# Tuning a minibinder against an Azospirillum PepSY domain protein

The target is a PepSY domain-containing protein from Azospirillum, and the sequence used here may be a single domain of it.

Target sequence: MKEDHAMLYQTHKNGTDLPKYLADRGFEFDVTDGAEDRYWTADGETGLVVEEDVAGDLRCTLLDRDGNPVDRNLRLEDIRPQP

Starting minibinder, 94 residues: QSPQERDAAEKAELFLEELDRLSPRVRLVMLRRLRRRAGSMPHAAAVVDRLIAAVEAGEPAGSLLPSFDLQDKFVVRSGYRFFERDRPEILALQ

Backbone model:
């Protein structure tokens, strides 16, 4: 089956509600494409890519307004509330 | 259909309607910005490339809406966010 649903929520391995955790920090779910979940702030100025590494741990990449990576290999706990 | 799926479908439709009110040149400006943000995401890139091809062929972007599945609509909904952010700038290009 092709991956046709674009709104895949990941629950962190300790039961963390990932969309809520990121929403509390100002990130709204955008799209899932393969193993990547992408979020954006409401104003579109900061993006976030969430992926699983080979060990199954979540790794995050911050994006600028144009989608360019600006900070890589962040852990979920490194994601700070956005203004 | 979940609330999130309904939202994606509604906003995808709204974006394509707004896009088709723009001149073909300005549609392509907006779509190329989306293409850049899609980067290497293969499904998102393919969806935006289909929209670009339709506009280059003289077709309304909205004509593709019946062919879009749910995942396609989430990609298109992403365009709505950035159109709202960039609306004054995009309209000034008209």
């Amino acid at each position: 089956m092709k991956e046709d649903h674009a709104m895949l929520y990941q629950t962190h391995k300790n039961g963390t509600d990932l969309p809520k955790y990121l929403a509390d920090r100002g990130f709204e779910f955008d799209v899932t494409d393969g193993a990547e979940d992408r979020y954006w702030t409401a104003d579109g100025e900061t993006g976030l890519v969430v992926e699983e590494d080979v060990a199954g741990d979540l790794r995050c990449t911050l994006l600028d307004r144009d989608g360019n990576p600006v900070d890589r290999n962040l852990r979920l706990e490194d994601i700070r509330p956005q203004p | 259909q979940s609330p999130q799926e309904r939202d994606a479908a509604e906003k995808a439709e709204l974006f394509l309607e707004e896009l088709d009110r723009l001149s073909p040149r300005v549609r392509l400006v907006m779509l190329r910005r989306l293409r850049r943000r899609a980067g290497s995401m293969p499904h998102a890139a393919a969806v935006v490339d289909r929209l670009i091809a339709a506009v280059e062929a003289g077709e309304p972007a909205g004509s593709l809406l019946p062919s879009f599945d749910l995942q396609d609509k989430f990609v298109v909904r992403s365009g709505y966010r950035f159109f709202e952010r960039d609306r004054p700038e995009i309209l000034a290009l008209q």

The site spans strands and loops of the target. The strands carry the acidic Glu28, Asp30, Asp33 and Glu36 alongside Phe29, Val31, Thr32, Arg38 and Trp40. The loops supply Tyr9 and the stretches from Thr41 to Glu45 and from Arg65 to Gly67.

All structures here are predicted, and every effect on binding is computed from them rather than measured. Each mutant makes one edit to the reference, meaning the best design so far, and is compared with it.

## Helix 5 along the strands and loops

The predicted effect of F82H is weaker binding. In the starting design, the binder's Phe82 rests against target Trp40 and Gly44. Histidine is smaller and more polar, so it may cover this patch less well, but the mutant cannot be placed reliably enough to check.

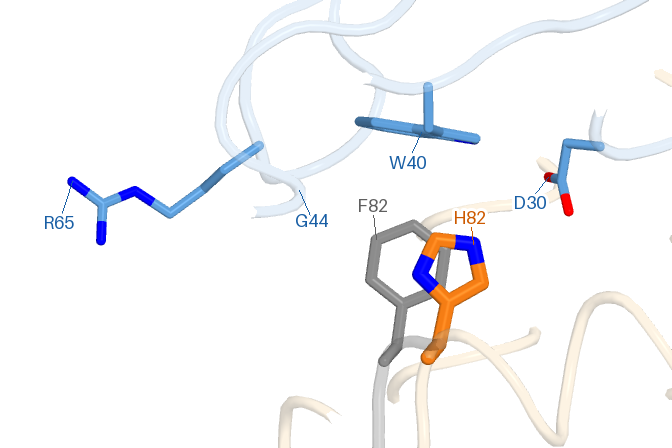
F82H is shown with the old side chain in gray, the new one in orange, and target Asp30, Trp40, Gly44 and Arg65 in blue. These views use one predicted model apiece and draw its polar contacts as dashes; the text counts only contacts that most of the models share.

For S78Q, predicted binding shows a large loss relative to the reference. The binder's Ser78, one turn back along helix 5, hydrogen bonds to target Asp30. No dependable binding mode emerges with glutamine, which can also donate a hydrogen bond but may be too long for the space.

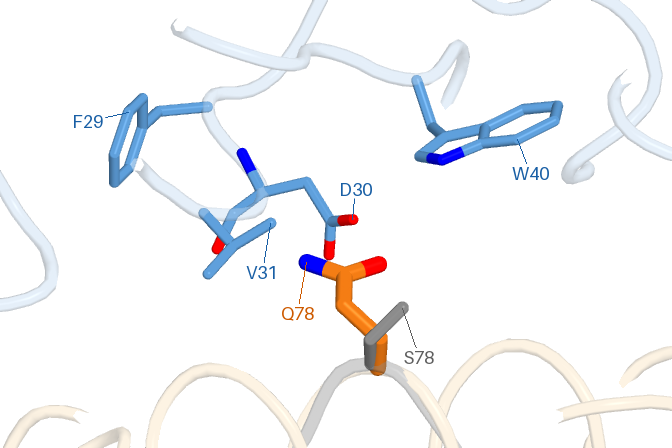
The S78Q mutant is laid onto the earlier design's pose, beside target Phe29, Asp30, Val31 and Trp40.

Set against the reference, D86W is predicted to underperform badly. The binder's Asp86 only grazes target Arg65, and the mutant's placement is uncertain. Swapping a small acid for a bulky ring may sacrifice a favorable charge near that arginine, or simply crowd it.

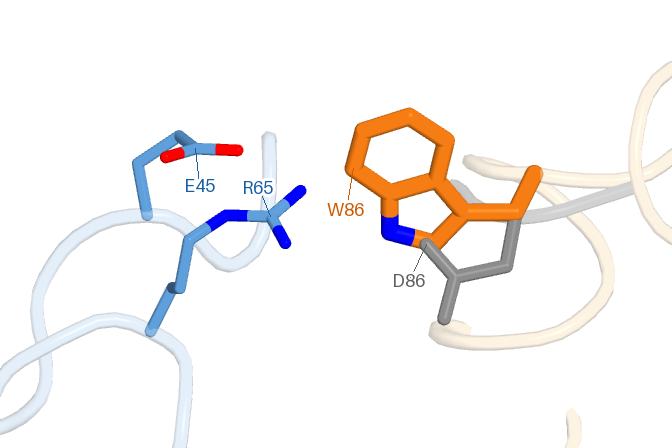
The D86W mutant is overlaid on the earlier design's pose, near target Glu45 and Arg65.

## The acidic strand around Asp30 and Asp33

A44Y is expected to strengthen binding. The binder's Ala44, in helix 3, hydrogen bonds through its backbone to target Asp33. Tyrosine keeps that bond and also lies against target Val31, plausibly covering nonpolar surface that alanine cannot reach.

The binder shifts as well. Its Arg77 loses a hydrogen bond to the backbone of target Asp30, its Arg81 and Phe82 lose contact with target Trp40 and Gly44 respectively, and its Arg37 nears the like charge of target Arg65. The new packing seems to outweigh these costs, and the A44Y mutant becomes the reference.

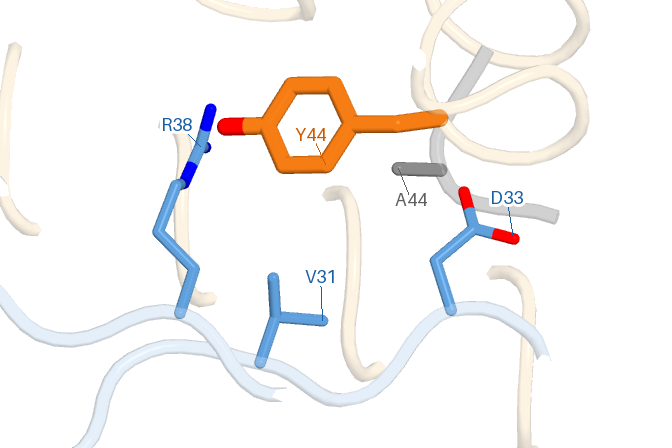
A44Y appears with target Val31, Asp33 and Arg38.

With S78K, computed binding falls far below that of the reference. The binder's Ser78 still bonds to target Asp30 in the reference, while the lysine mutant has no trustworthy placement. A positive charge beside an acid looks attractive, but lysine and glutamine together suggest that a short side chain matters more here.

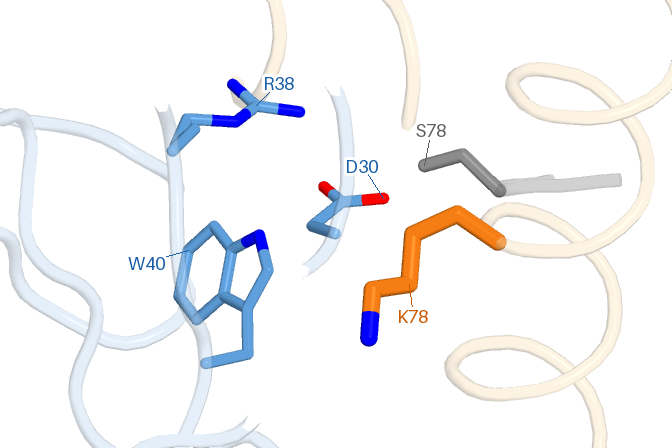
S78K is drawn beside target Asp30, Arg38 and Trp40.

M41S underperforms the reference in predicted binding. The binder's Met41, in the loop before helix 3, lies across target Val31, Asp33 and Arg38. Serine touches Asp33 and gains a hydrogen bond to it, but loses the other two partners. That bond is apparently a poor trade for methionine's broad, flexible coverage.

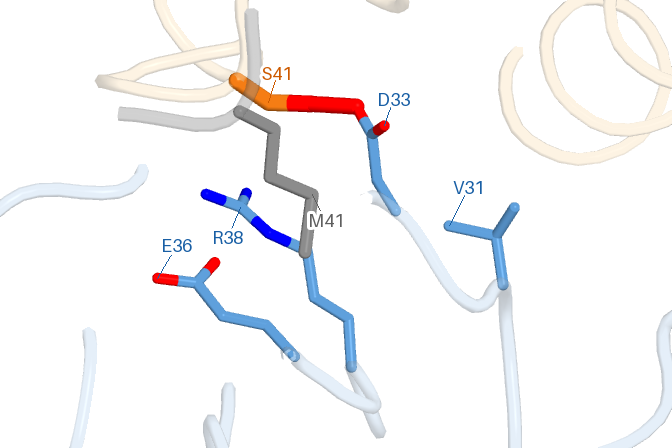
M41S is shown among target Val31, Asp33, Glu36 and Arg38.

## Helix 2 and the adjoining loop

The expected effect of R32E is stronger binding. Neither arginine nor glutamate at this helix 2 position makes lasting contact with the target. Elsewhere, binder Arg81 regains target Trp40, binder Arg85 settles against target Arg65 and bonds to its backbone, and binder Arg37 no longer sits close to that arginine. The charge reversal presumably acts indirectly, and R32E joins A44Y in the reference.

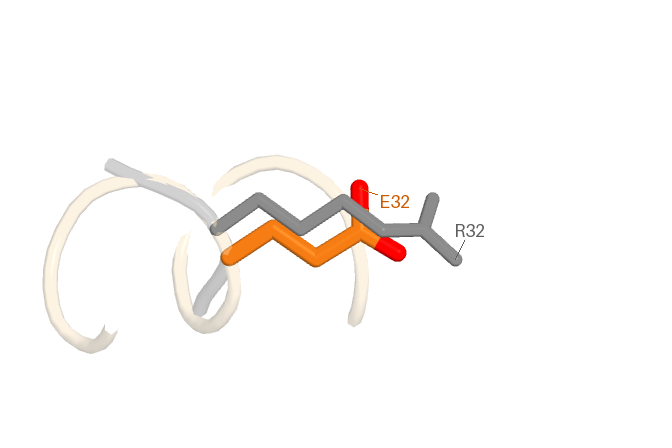
R32E is shown with no target residue close enough to draw.

When R36K is modelled, binding shows a loss relative to the reference. Both arginine and lysine at this helix 2 position only brush target Asp66, and both are positively charged. The contacts do not explain the difference.

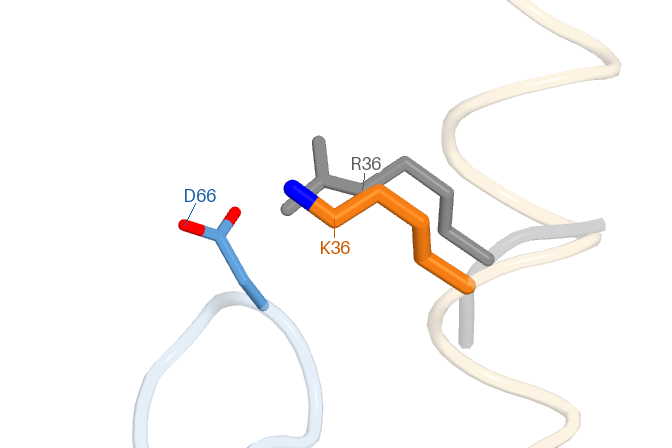
R36K appears near target Asp66.

M41R trails the reference by a wide margin in predicted binding. The binder's Met41 now touches target Val31, Asp33, Glu36 and Arg38. Arginine keeps only Asp33 and Arg38, placing its positive charge beside the latter, and a salt bridge from binder Asp86 to target Arg65 disappears. As with serine, reduced packing probably hurts, here compounded by repulsion.

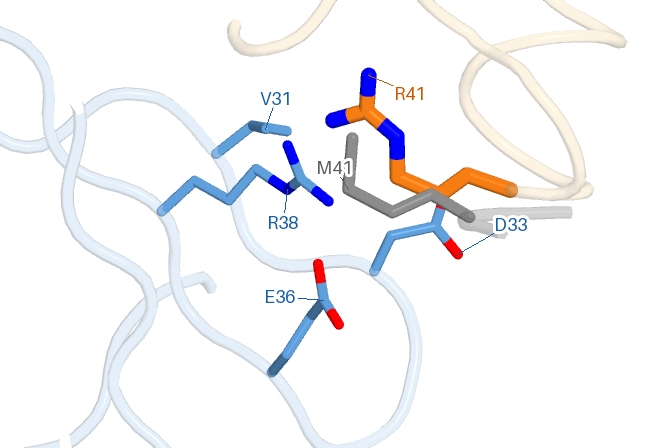
M41R is drawn with target Val31, Asp33, Glu36 and Arg38.

## The helix 5 arginines and helix 1

R77F is expected to weaken binding greatly. The binder's Arg77 lightly touches target Phe29 and Asp30, whereas phenylalanine finds no stable partner. The binder shifts, and its Arg81 leaves target Trp40. Its Arg85 exchanges hydrogen bonds to the backbone of target Gly44 and Arg65 for one to the backbone of Ala42. A lightly engaged residue may therefore help align the whole helix.

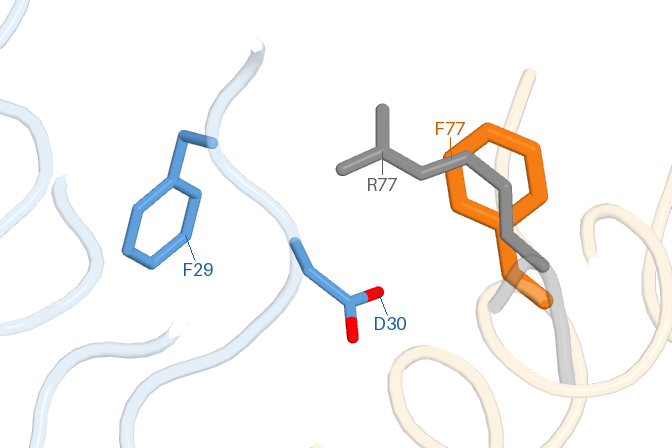
R77F is shown beside target Phe29 and Asp30.

For Q4R, the computed result is a loss of binding relative to the reference. The binder's Gln4, in helix 1, just reaches target Leu8. Arginine instead leans on target Asp4 and forms a salt bridge with it, while the binder's pose changes. That movement may cost more than the new ion pair supplies.

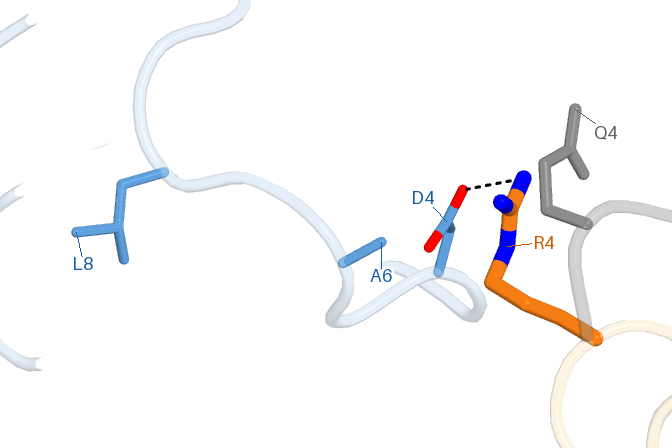
Q4R appears with target Asp4, Ala6 and Leu8.

Against the reference, R85D is predicted to fall far short. The binder's Arg85 lies along target Asp43, Gly44 and Arg65 and hydrogen bonds to the backbone of the last two, despite the like charge of Arg65. Aspartate merely skims target Ala42, Asp43 and Gly44. Binder Arg81 also loses its salt bridge to target Asp30, and binder Arg37 approaches target Arg65. Arginine's reach and hydrogen bond donors seem more valuable than matching one nearby charge.

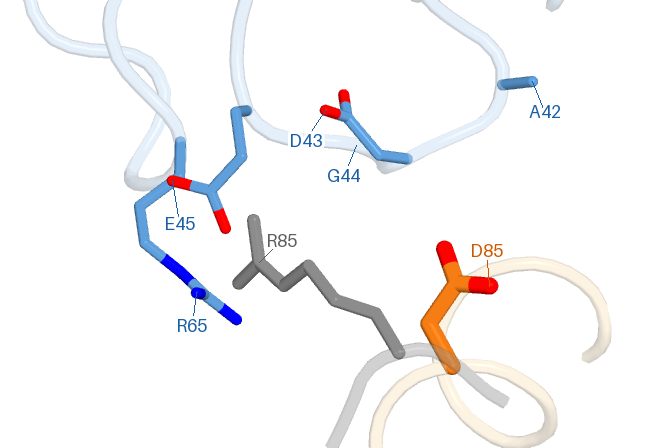
R85D is drawn among target Ala42, Asp43, Gly44, Glu45 and Arg65.

The predicted effect of L19F is tighter binding. Neither side chain at this helix 1 position steadily touches the target, so the contacts offer no explanation. The larger ring might improve packing within the binder, though that is conjecture. L19F is carried forward with A44Y and R32E.

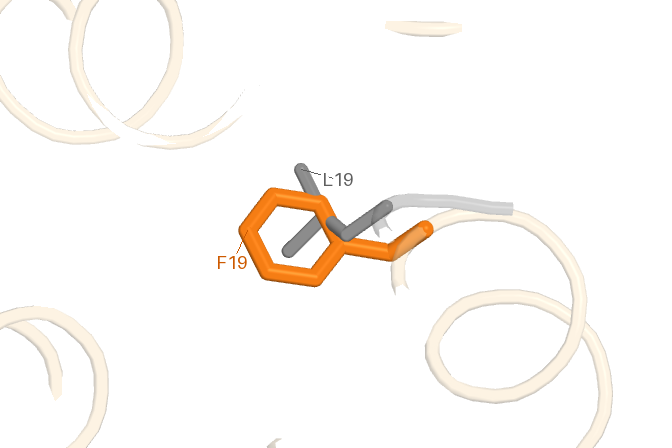
L19F is shown without target residues, as none is near enough.

## The Trp40 patch and the positions around the interface

When F82H is examined on this updated reference, predicted binding shows a large loss. Histidine sits against target Trp40, as phenylalanine does. However, binder Phe74 loses target Phe29, binder Arg85 loses its packing and hydrogen bond with target Arg65, and binder Arg37 moves near that same arginine. A more polar ring may seat helix 5 less well even while keeping its own contact.

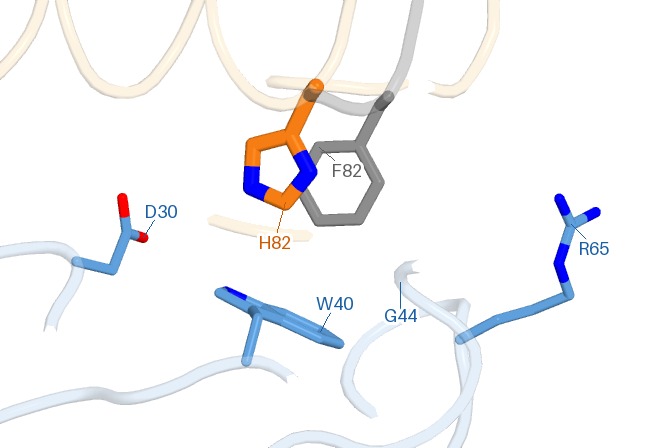
F82H appears with target Asp30, Trp40, Gly44 and Arg65.

L34A outperforms the reference in modelled binding. This helix 2 position has no persistent target contact before or after the edit, but binder Phe82 now reaches target Gly44 again. Trimming the leucine may let the helices settle differently against the target. L34A is kept in the new reference.

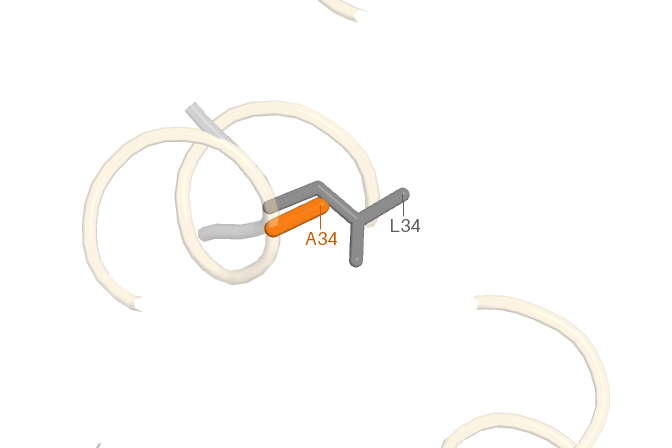
L34A is shown with no target residue within drawing range.

The computed effect of F82Y is much weaker binding. The binder's Phe82 touches both target Trp40 and Gly44. Tyrosine stays on Trp40 and adds a hydrogen bond to it, but gives up Gly44. Binder Phe74 and Arg85 also lose their packing with target Phe29 and Asp43 respectively. Taken with histidine, this suggests that the patch prefers a wholly nonpolar ring.

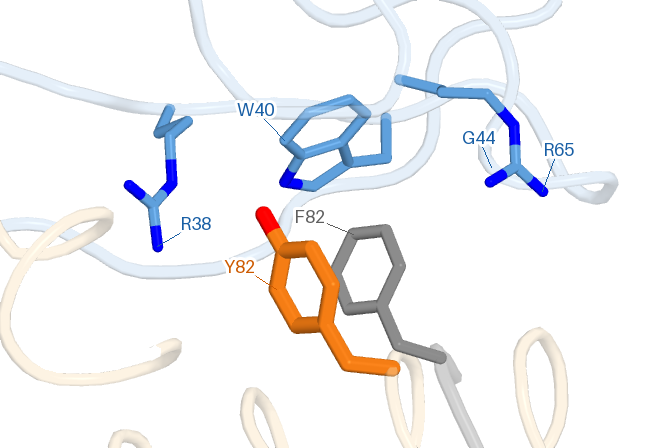
F82Y is drawn beside target Arg38, Trp40, Gly44 and Arg65.

With Q4W, predicted binding drops relative to the reference. The binder's Gln4 now rests on target Tyr9, while tryptophan holds no steady contact. Binder Arg77 gains a hydrogen bond to the backbone of target Asp30, apparently without making up the difference. Like arginine, tryptophan may be too large to sit as glutamine does.

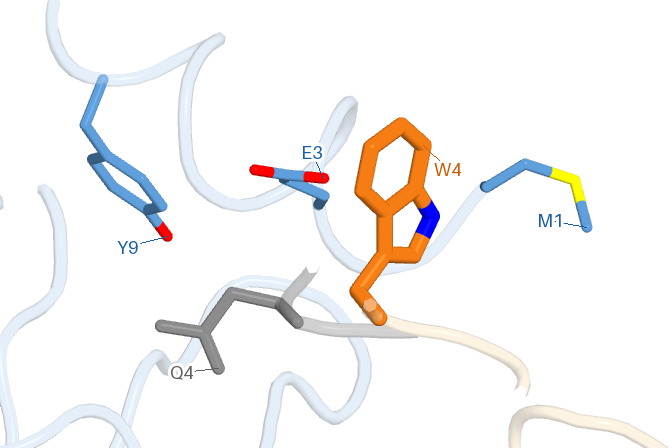
Q4W appears with target Met1, Glu3 and Tyr9.

Compared with the reference, R85H is computed to underperform. The binder's Arg85 spans target Asp43, Gly44 and Arg65, whereas histidine touches only Asp43 and bonds to its backbone. As with aspartate, the shorter side chain seems unable to bridge the two target loops.

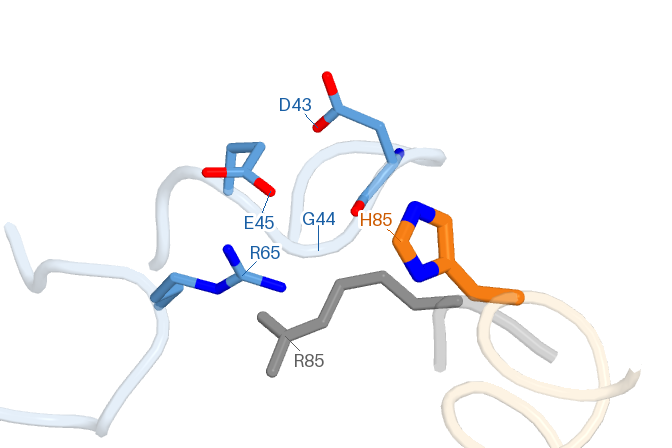
R85H is shown among target Asp43, Gly44, Glu45 and Arg65.

## The whole interface

The best design overall carries L19F, R32E, L34A and A44Y. It is predicted to bind far better than the starting design, and its interface is modelled with confidence.

Final sequence: QSPQERDAAEKAELFLEEFDRLSPRVRLVMLERARRRAGSMPHYAAVVDRLIAAVEAGEPAGSLLPSFDLQDKFVVRSGYRFFERDRPEILALQ

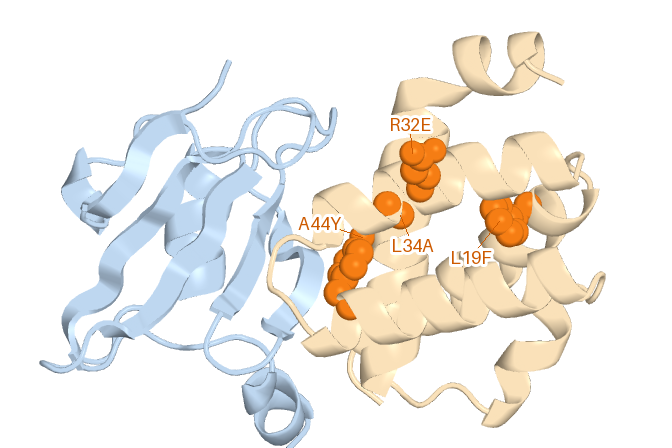
The final complex shows the target in pale blue and the binder in pale orange, with side chains that differ from the start as orange spheres.

The predictions favor a binder that lays helix 5 across the target's strands and loops. Along the strands, its small Ser78 hydrogen bonds to target Asp30, and its Arg81 forms salt bridges with Glu28 and Asp30. Its Phe74 and Arg77 engage target Phe29, while its Gln71 bonds to the backbone of Thr32. Toward the loops, its nonpolar Phe82 covers target Trp40 and Gly44, its long Arg85 bonds to the backbone of Gly44 and Arg65, and its acidic Asp86 pairs with Arg65.

Beside that helix, the predictions favor a flexible, uncharged Met41 and an aromatic Tyr44 on the binder, both against target Val31. The binder's backbone adds hydrogen bonds from His43 and Tyr44 to target Asp33 and from Arg37 to target Arg38. At the edge, its modestly sized Gln4 meets target Tyr9.

On the binder, the predictions disfavor long side chains at position 78, polar rings at 82, shorter residues at 85, serine or arginine at 41, and aromatic replacements for the charges at 77 and 86. A new hydrogen bond or salt bridge does not appear to pay when it disturbs existing packing or the pose. Positions without steady target contact deserve attention too, since Phe19, Glu32 and Ala34 each improve predicted binding.